Researcher: The target is a DUF503 domain-containing protein from a Planctomycetota bacterium, or possibly one domain of it: MLIAALQLELAIPWAMSLKDKRRAVKGLKERIRHRFKASTAEVGDLDLWRSAIIGVVLVGTDARVLEGCCRKIVDYVEEFPNARLEDFALEII

The starting binder is an antibody Fv, with its heavy chain (HC) and light chain (LC) each numbered sequentially: VH: EVQLQQSGAELVKPGASVKISCKASGYTFTRSKINWVKQSRGKSLEWIGYIWPFLGYTNYNQRFKGKATLTVDKSSSTAYIQLNSLTSEDSAVYYCARFRYKNGEVKEYWGQGTSVTVSS VL: DIVMTQTTSSLSASLGDRVTISCRASQDLYAFVNWYQQKPDGTVKLLLYYAPSLQSGVPSRFSGSGSGTDYSLTISNLEPEDIATYYCQQTYIKTRTFGGGTKLEIK

This is the structural model for those sequences.
């Protein structure tokens, strides 16, 4: 059993409050869960208005397949209009 | 501690290709965008594109599509730009820059630049 | 494409002065603006990101402001090491456009 742990680091420079940030990332978390059937949560920068870290977890049996799925998630997030993907990290455990 | 060391100056003929390297050092493995920037003599900085080193994912300025190709070698922590079909308009200094984002903070590190001269 | 305009291409000031360098965008940038310093030897350094945020290790005499289409870089208490060309950059869309630059000289 292999686990892909994908960490998405998002910037929301226009956010003026924590509420603005939560609104900006809420749709993204829900769409990742639905479209990719992945466990998804905000896991860092919880107190920062202009930054969010989103954790995404997938389970599988083949590292190349898991990496391919994570590439698709990154591609999707790169096009998201309300938060900018500035960096990400991927570990397959 | 973080360093981006670029390959040396290039003197090349029109129509040739050149490949510039950018070796990153001074930090354990962390994925960051590597940007490439062109600057002709006396001109502004011009963004060429970036590459995500871990996955090889690229984004290009439309002006440089077909001219520039960005790649990485993860085992040597080195990024490359290849410039094809060189003309005198490609004579410039080319910079790599490492973009790092963590906890809402940006740190950006620049290579020393690589001069490319295209002459007949 | 987003056009970034620095209308002042060259600026002369005295040591200790406060100078402001302006940058105007062809559309709203939502604070996706960086500022760079290029020394005469060609060395390039990020000064400010996301409009007012100061990169670690940059002196506090540098500050940024602005919103919408209008952004500025301010240098308080000008020092000799501040002789450089200053570029704004938009990072709002994938095409990361630079301004034309403002060359700062000490008179």
């Amino acid at each position: 059993m292999l686990i892909a742990a994908l960490q998405l680091e998002l910037a929301i420079p226009w956010a003026m409050s924590l509420k603005d940030k939560r609104r900006a990332v809420k749709g993204l978390k829900e769409r990742i869960r639905h479209r990719f059937k992945a466990s998804t949560a905000e896991v860092g920068d919880l107190d920062l208005w202009r930054s969010a870290i989103i954790g995404v977890v997938l389970v599988g049996t083949d590292a190349r397949v898991l990496e391919g799925c994570c590439r698709k998630i990154v591609d999707y997030v790169e096009e998201f209009p309300n938060a900018r993907l500035e960096d990400f990290a991927l570990e397959i455990i | 501690e973080v360093q981006l060391q670029q390959s040396g100056a290039e003197l090349v003929k029109p129509g040739a290709s050149v490949k510039i390297s950018c070796k990153a050092s001074g930090y354990t493995f962390t994925r960051s965008k590597i940007n490439w920037v062109k600057q002709s003599r006396g001109k502004s900085l011009e963004w060429i594109g970036y590459i995500w080193p871990f996955l090889g994912y690229t984004n290009y300025n439309q002006r440089f599509k077909g001219k520039a190709t960005l790649t990485v070698d993860k085992s040597s922590s080195t990024a490359y730009i290849q410039l094809n079909s060189l003309t005198s308009e490609d004579s410039a200094v080319y910079y790599c820059a490492r973009f790092r984002y963590k906890n809402g903070e940006v740190k950006e590190y620049w290579g020393q630049g690589t001069s490319v001269t295209v002459s007949s | 494409d987003i056009v970034m305009t620095q209308t002042t291409s060259s600026l002369s000031a005295s040591l200790g002065d406060r100078v402001t360098i302006s940058c105007r965008a062809s559309q709203d940038l939502y604070a996706f603006v960086n500022w760079y310093q290029q020394k005469p030897d060609g060395t390039v350094k990020l000064l400010l990101y996301y409009a007012p945020s100061l990169q670690s290790g940059v002196p506090s005499r540098f500050s940024g402001s602005g919103s919408g289409t209008d952004y500025s870089l301010t240098i308080s208490n000008l020092e000799p090491e501040d002789i450089a060309t200053y570029y704004c950059q938009q990072t709002y869309i994938k095409t990361r456009t630079f301004g034309g630059g403002t060359k700062l000289e000490i008179k």

Where does it sit?

Modeller: It covers the target's strands around Glu9 to Ala11 and Arg84 to Leu90, the helix from Arg71 to Glu79, and the loop bearing Pro13 and Trp14. Residues labelled HC or LC are the binder's; the rest are the target's. Every structure is computed, and every verdict on binding comes from a predicted score for the interface, not a measurement.

Researcher: What does LC Y30L do in CDR-L1?

Modeller: Predicted binding is about the same, so the starting design remains the baseline. Leucine rests against Trp14 as tyrosine does, suggesting that this contact needs no aromatic ring.

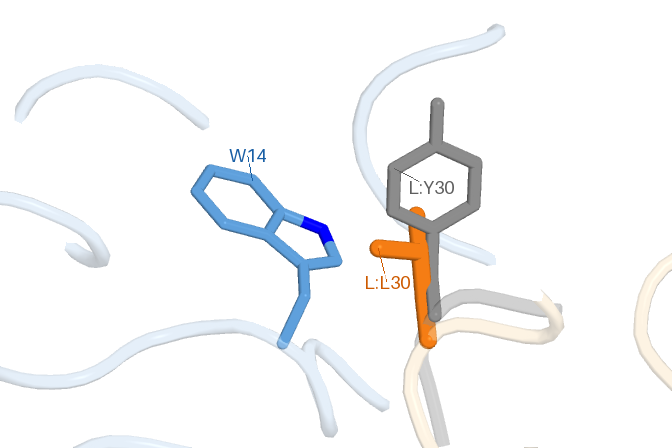
LC Y30L beside Trp14, with the old side chain gray, the new one orange and the target's residues blue. These views use one predicted model apiece and draw its polar contacts as dashes; the text goes by what most predictions agree on, which may be fewer bonds.

Researcher: And HC Y101F in CDR-H3 together with LC A31L in CDR-L1?

Modeller: The pair is predicted to improve binding and becomes the baseline. HC Phe101 gives up the tyrosine's hydrogen bonds to Ser51 and the Leu10 backbone, but still lies across Glu9, Leu10, Ala11 and Glu86. LC Leu31 offers Pro13 more nonpolar surface than alanine does, and HC Tyr57 gains a hydrogen bond to Asp75. Neither mutation can be credited alone.

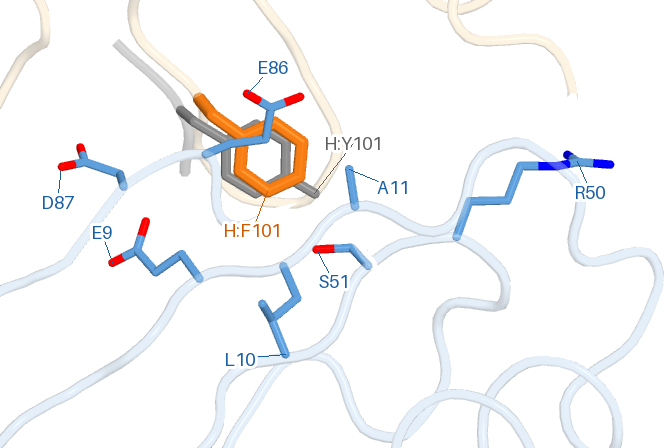
HC Y101F with Glu9, Leu10, Ala11, Ser51 and Glu86.

Researcher: What about HC F54V in CDR-H2?

Modeller: That is a large predicted gain, and it is carried forward. The phenylalanine leans on Leu90, whereas valine meets Phe88. HC Leu55 now reaches Leu90, and LC Arg96 forms a salt bridge with Glu86. The smaller side chain may let the loop settle more closely onto this hydrophobic patch.

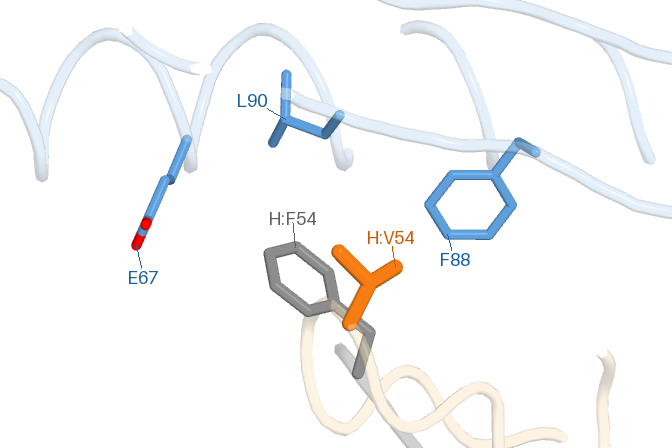
HC F54V near Glu67, Phe88 and Leu90.

Researcher: How does HC R31M fare in CDR-H1?

Modeller: Predicted affinity is much lower, so the baseline keeps arginine. It forms salt bridges with Glu9 and Asp87 and touches Ala89, while methionine finds no lasting contact. HC Tyr57 also loses Val74, and HC Asn103 its hydrogen bond to Asp45. The acidic pair probably needs a positive partner, which a long neutral chain cannot supply.

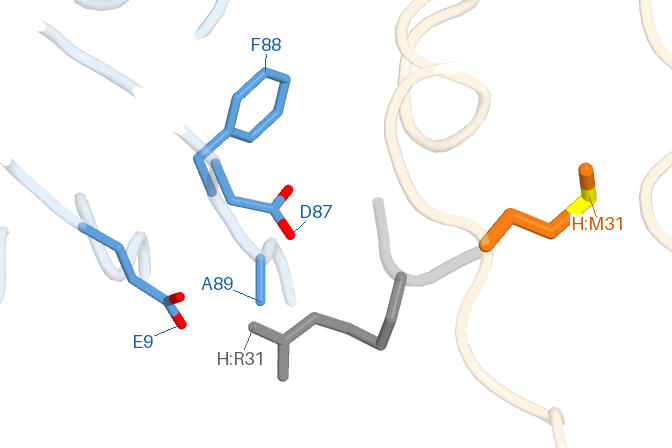
HC R31M with Glu9, Asp87, Phe88 and Ala89.

Researcher: Suppose the round combines HC F101M/LC L31V?

Modeller: The combination is far inferior by the score and is dropped. HC Met101 retains Leu10, Ala11 and Glu86 but misses Glu9, while LC Val31 still touches Pro13. LC Lys94 picks up Glu78, and the bridge from LC Arg96 to Glu86 goes. Losing the flat ring may matter, but so may shortening the leucine.

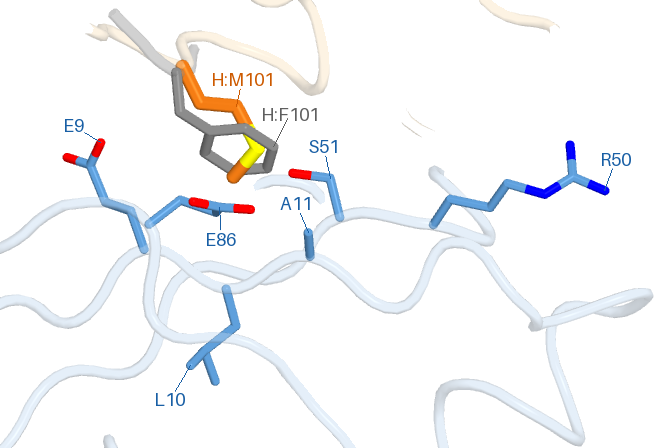
HC F101M with Glu9, Leu10, Ala11 and Glu86.

Researcher: What happens with HC Y50D in CDR-H2?

Modeller: There is no clear predicted change, and the baseline stands. The tyrosine hydrogen-bonds to Glu78, whereas aspartate has no steady partner on the target. HC Lys33 loses its salt bridge to Glu86, and HC Tyr57 gains contact with Phe88. The contacts don't explain why these losses cost so little.

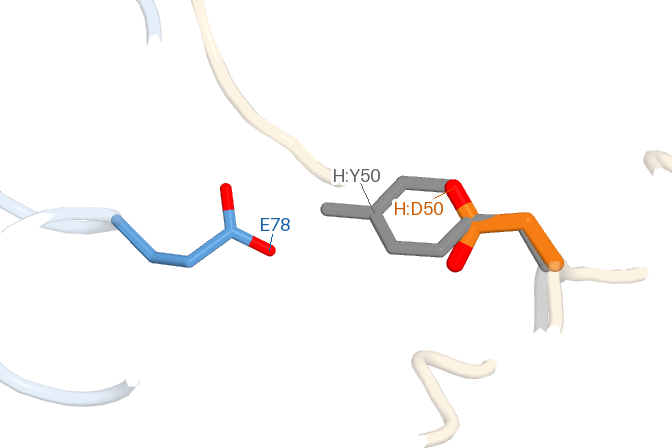
HC Y50D near Glu78.

Researcher: And HC N103S in CDR-H3, paired with LC Y30L?

Modeller: Predicted affinity holds level, so neither is adopted. HC Ser103 preserves the asparagine's hydrogen bond to Asp45, and LC Leu30 stays against Trp14. Each replacement appears to do its predecessor's job, although LC Arg96 loses its bridge to Glu86.

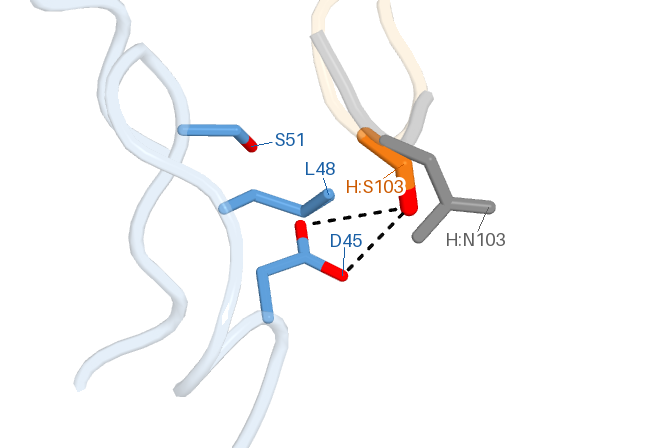
HC N103S with Asp45, Leu48 and Ser51.

Researcher: Does HC S32N in CDR-H1 change anything?

Modeller: It ties with the baseline by the score and is not kept. Serine only grazes Asp87, while asparagine hydrogen-bonds to it through both backbone and side chain. HC Tyr57 also reaches Phe88. Such polar bonds may barely repay the cost of displacing water.

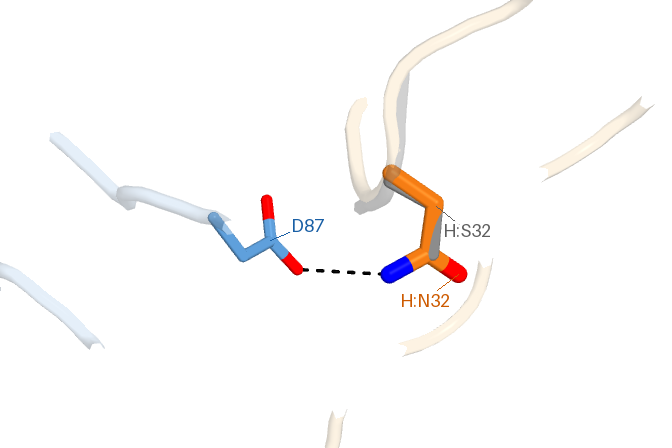
HC S32N beside Asp87.

Researcher: What comes of HC F101Q?

Modeller: Predicted binding is far weaker, and phenylalanine stays. Glutamine touches only Glu86, leaving Glu9, Leu10 and Ala11. The backbone of HC Gly104 loses its hydrogen bond to Ser51, and LC Arg96 its bridge to Glu86. A flexible polar chain seems a poor substitute for a ring spread over the strands.

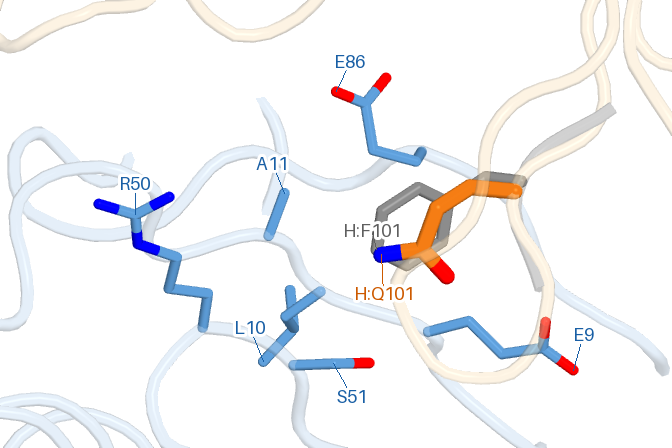
HC F101Q with Glu9, Leu10, Ala11, Ser51 and Glu86.

Researcher: How about HC N103F?

Modeller: It brings a large predicted loss and is set aside. The complex has no reliable modelled arrangement, so the new contacts are unknown. Asparagine and serine can both donate a hydrogen bond to Asp45. Phenylalanine's side chain cannot, and its bulk may also crowd the loop.

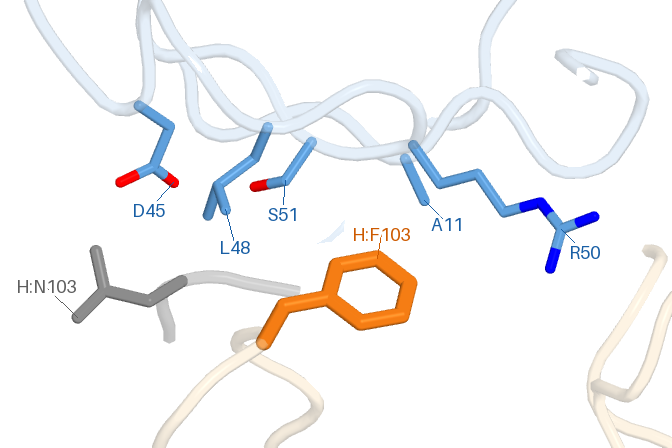
HC N103F near Asp45, Leu48, Arg50 and Ser51.

Researcher: And HC F101D?

Modeller: This is predicted to impair binding severely, leaving the baseline unchanged. Here too the antibody cannot be placed with confidence. Aspartate presumably forfeits the ring's broad contact while bringing a negative charge close to Glu9 and Glu86.

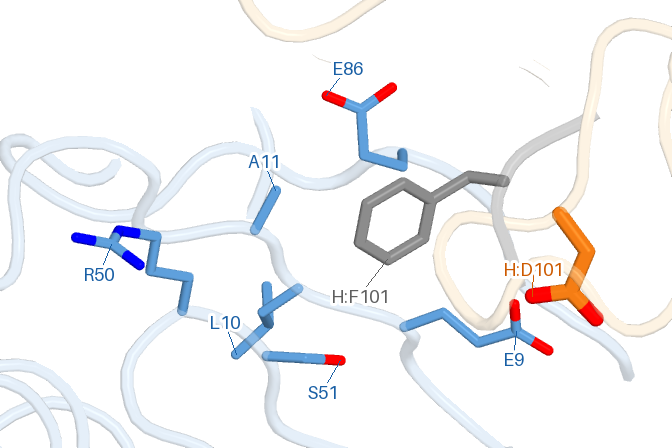
HC F101D with Glu9, Leu10, Ala11 and Glu86.

Researcher: What is the result of HC F99Y in CDR-H3?

Modeller: Predicted binding hardly moves, so it is not taken up. Both rings lie against Glu86, and tyrosine adds a hydrogen bond to it. That carboxylate already has several binder partners, which may leave little benefit in another.

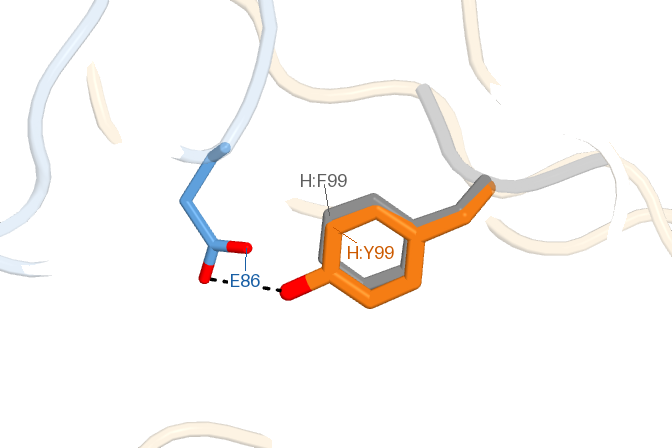
HC F99Y beside Glu86.

Researcher: Where does HC L55I in CDR-H2 land?

Modeller: Level with the baseline by the score, so leucine remains. Isoleucine keeps the contacts with Glu67 and Phe88 and the backbone hydrogen bond to Arg71. It trades touching Leu90 for touching Arg71, apparently an even exchange between similar hydrophobic chains.

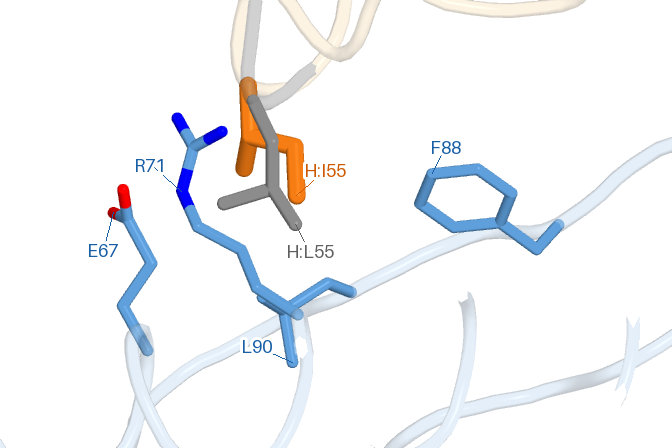
HC L55I among Glu67, Arg71, Phe88 and Leu90.

Researcher: What about LC Y50W in CDR-L2?

Modeller: Predicted affinity is lower, and the mutation is dropped. Tryptophan still covers Ala11 and Pro13 and adds the target's Arg50, but lacks the tyrosine's hydrogen bond to Glu86. The links from HC Asn103 to Asp45, HC Gly104 to Ser51 and LC Arg96 to Glu86 also vanish. The larger ring may be nudging the neighbouring CDR-H3 out of place.

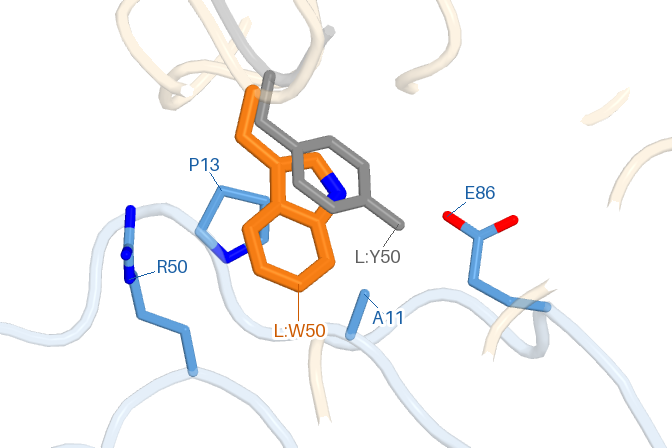
LC Y50W with Ala11, Pro13, Arg50 and Glu86.

Researcher: How does HC W52F in CDR-H2 compare?

Modeller: Predicted strength is much the same, and tryptophan is retained. Phenylalanine keeps Asp87 and Phe88, exchanging Glu78 and Leu85 for Glu86, while HC Tyr57 gains Phe88. The smaller ring seems sufficient to cover this strand.

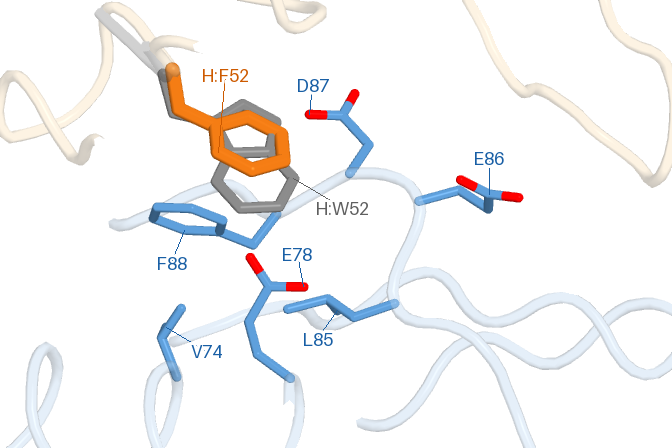
HC W52F with Glu78, Leu85, Glu86, Asp87 and Phe88.

Researcher: And LC Y92K in CDR-L3?

Modeller: It is superior by the score and joins the baseline. The tyrosine's backbone hydrogen-bonds to Arg84, whereas lysine bonds to the backbone of Pro81. LC Lys94 also comes to rest against Glu78. A slender hydrogen-bond donor may reach the Pro81 carbonyl more easily, and its charge could suit the nearby acidic helix.

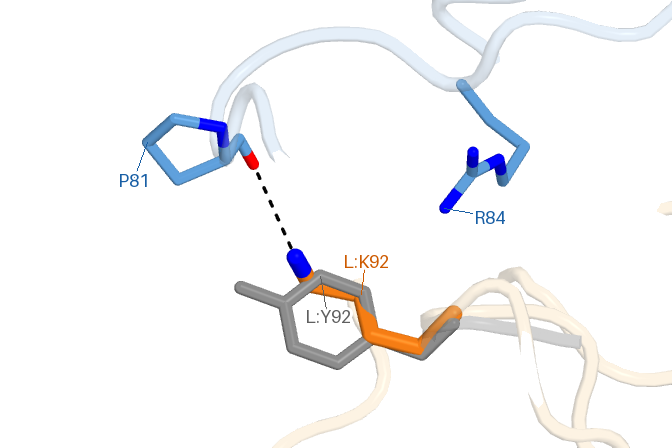
LC Y92K near Pro81 and Arg84.

Researcher: What does LC L31Y do?

Modeller: It is neutral for predicted binding, so leucine stays. Tyrosine extends beyond Pro13 to Trp14 and Met16, but LC Phe32 loses Ala11. The added contact may simply offset the lost one.

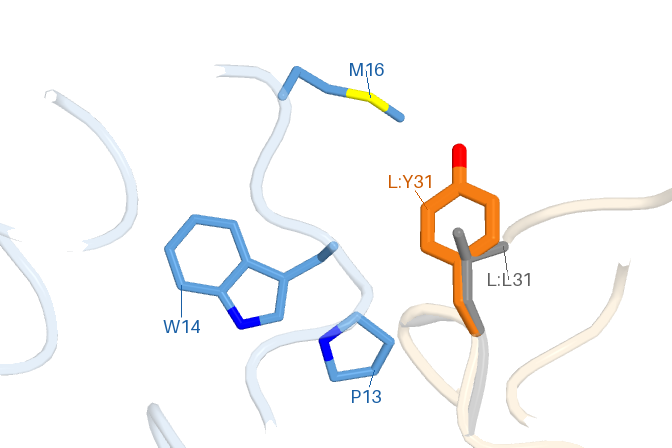
LC L31Y with Pro13, Trp14 and Met16.

Researcher: What about HC W52F/LC S53N, the latter in CDR-L2?

Modeller: Predicted affinity is essentially unchanged, and the baseline holds. Either ring at HC 52 covers Glu86, Asp87 and Phe88, and neither residue at LC 53 engages the target steadily. HC Tyr57 gains Phe88 and HC Phe101 gains Ser51, with no evident benefit.

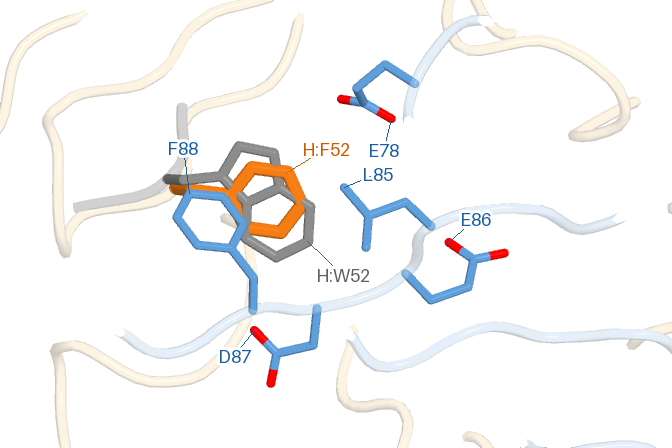
HC W52F with Glu78, Leu85, Glu86, Asp87 and Phe88.

Researcher: Which design comes out best overall?

Modeller: The one carrying HC F54V/Y101F and LC A31L/Y92K. Its interface is confidently modelled, and its predicted binding is far stronger than the starting design's: VH: EVQLQQSGAELVKPGASVKISCKASGYTFTRSKINWVKQSRGKSLEWIGYIWPVLGYTNYNQRFKGKATLTVDKSSSTAYIQLNSLTSEDSAVYYCARFRFKNGEVKEYWGQGTSVTVSS VL: DIVMTQTTSSLSASLGDRVTISCRASQDLYLFVNWYQQKPDGTVKLLLYYAPSLQSGVPSRFSGSGSGTDYSLTISNLEPEDIATYYCQQTKIKTRTFGGGTKLEIK

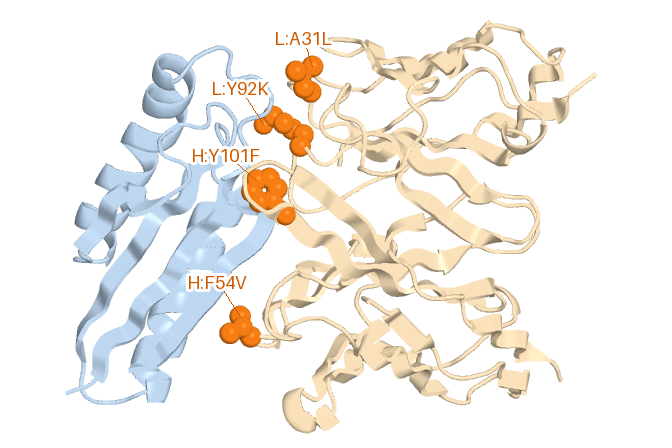
The final complex, with the target pale blue, the binder pale orange and the side chains that differ from the start as orange spheres.

Researcher: So what does this target want from a binder?

Modeller: The predictions favor nonpolar cover for its strands and positive charge beside its acidic residues. That means an aromatic ring at HC 101 over Glu9 to Ala11, and arginine at HC 31 for Glu9 and Asp87. Around Phe88, they favor compact valine at HC 54, flanked by an aromatic at HC 52 and leucine or isoleucine at HC 55.

They also favor a small polar donor at HC 103 for Asp45, tyrosine at LC 50 for Glu86, and lysine at LC 92 for the Pro81 backbone. Leucine and tyrosine serve about equally at LC 30 and LC 31, against Trp14 and Pro13.

The changes to avoid, by these predictions, are glutamine or aspartate at HC 101, loss of the charge at HC 31, and bulkier side chains at HC 54, HC 103 or LC 50. Extra hydrogen bonds from HC 32 or HC 99 bring no clear predicted gain.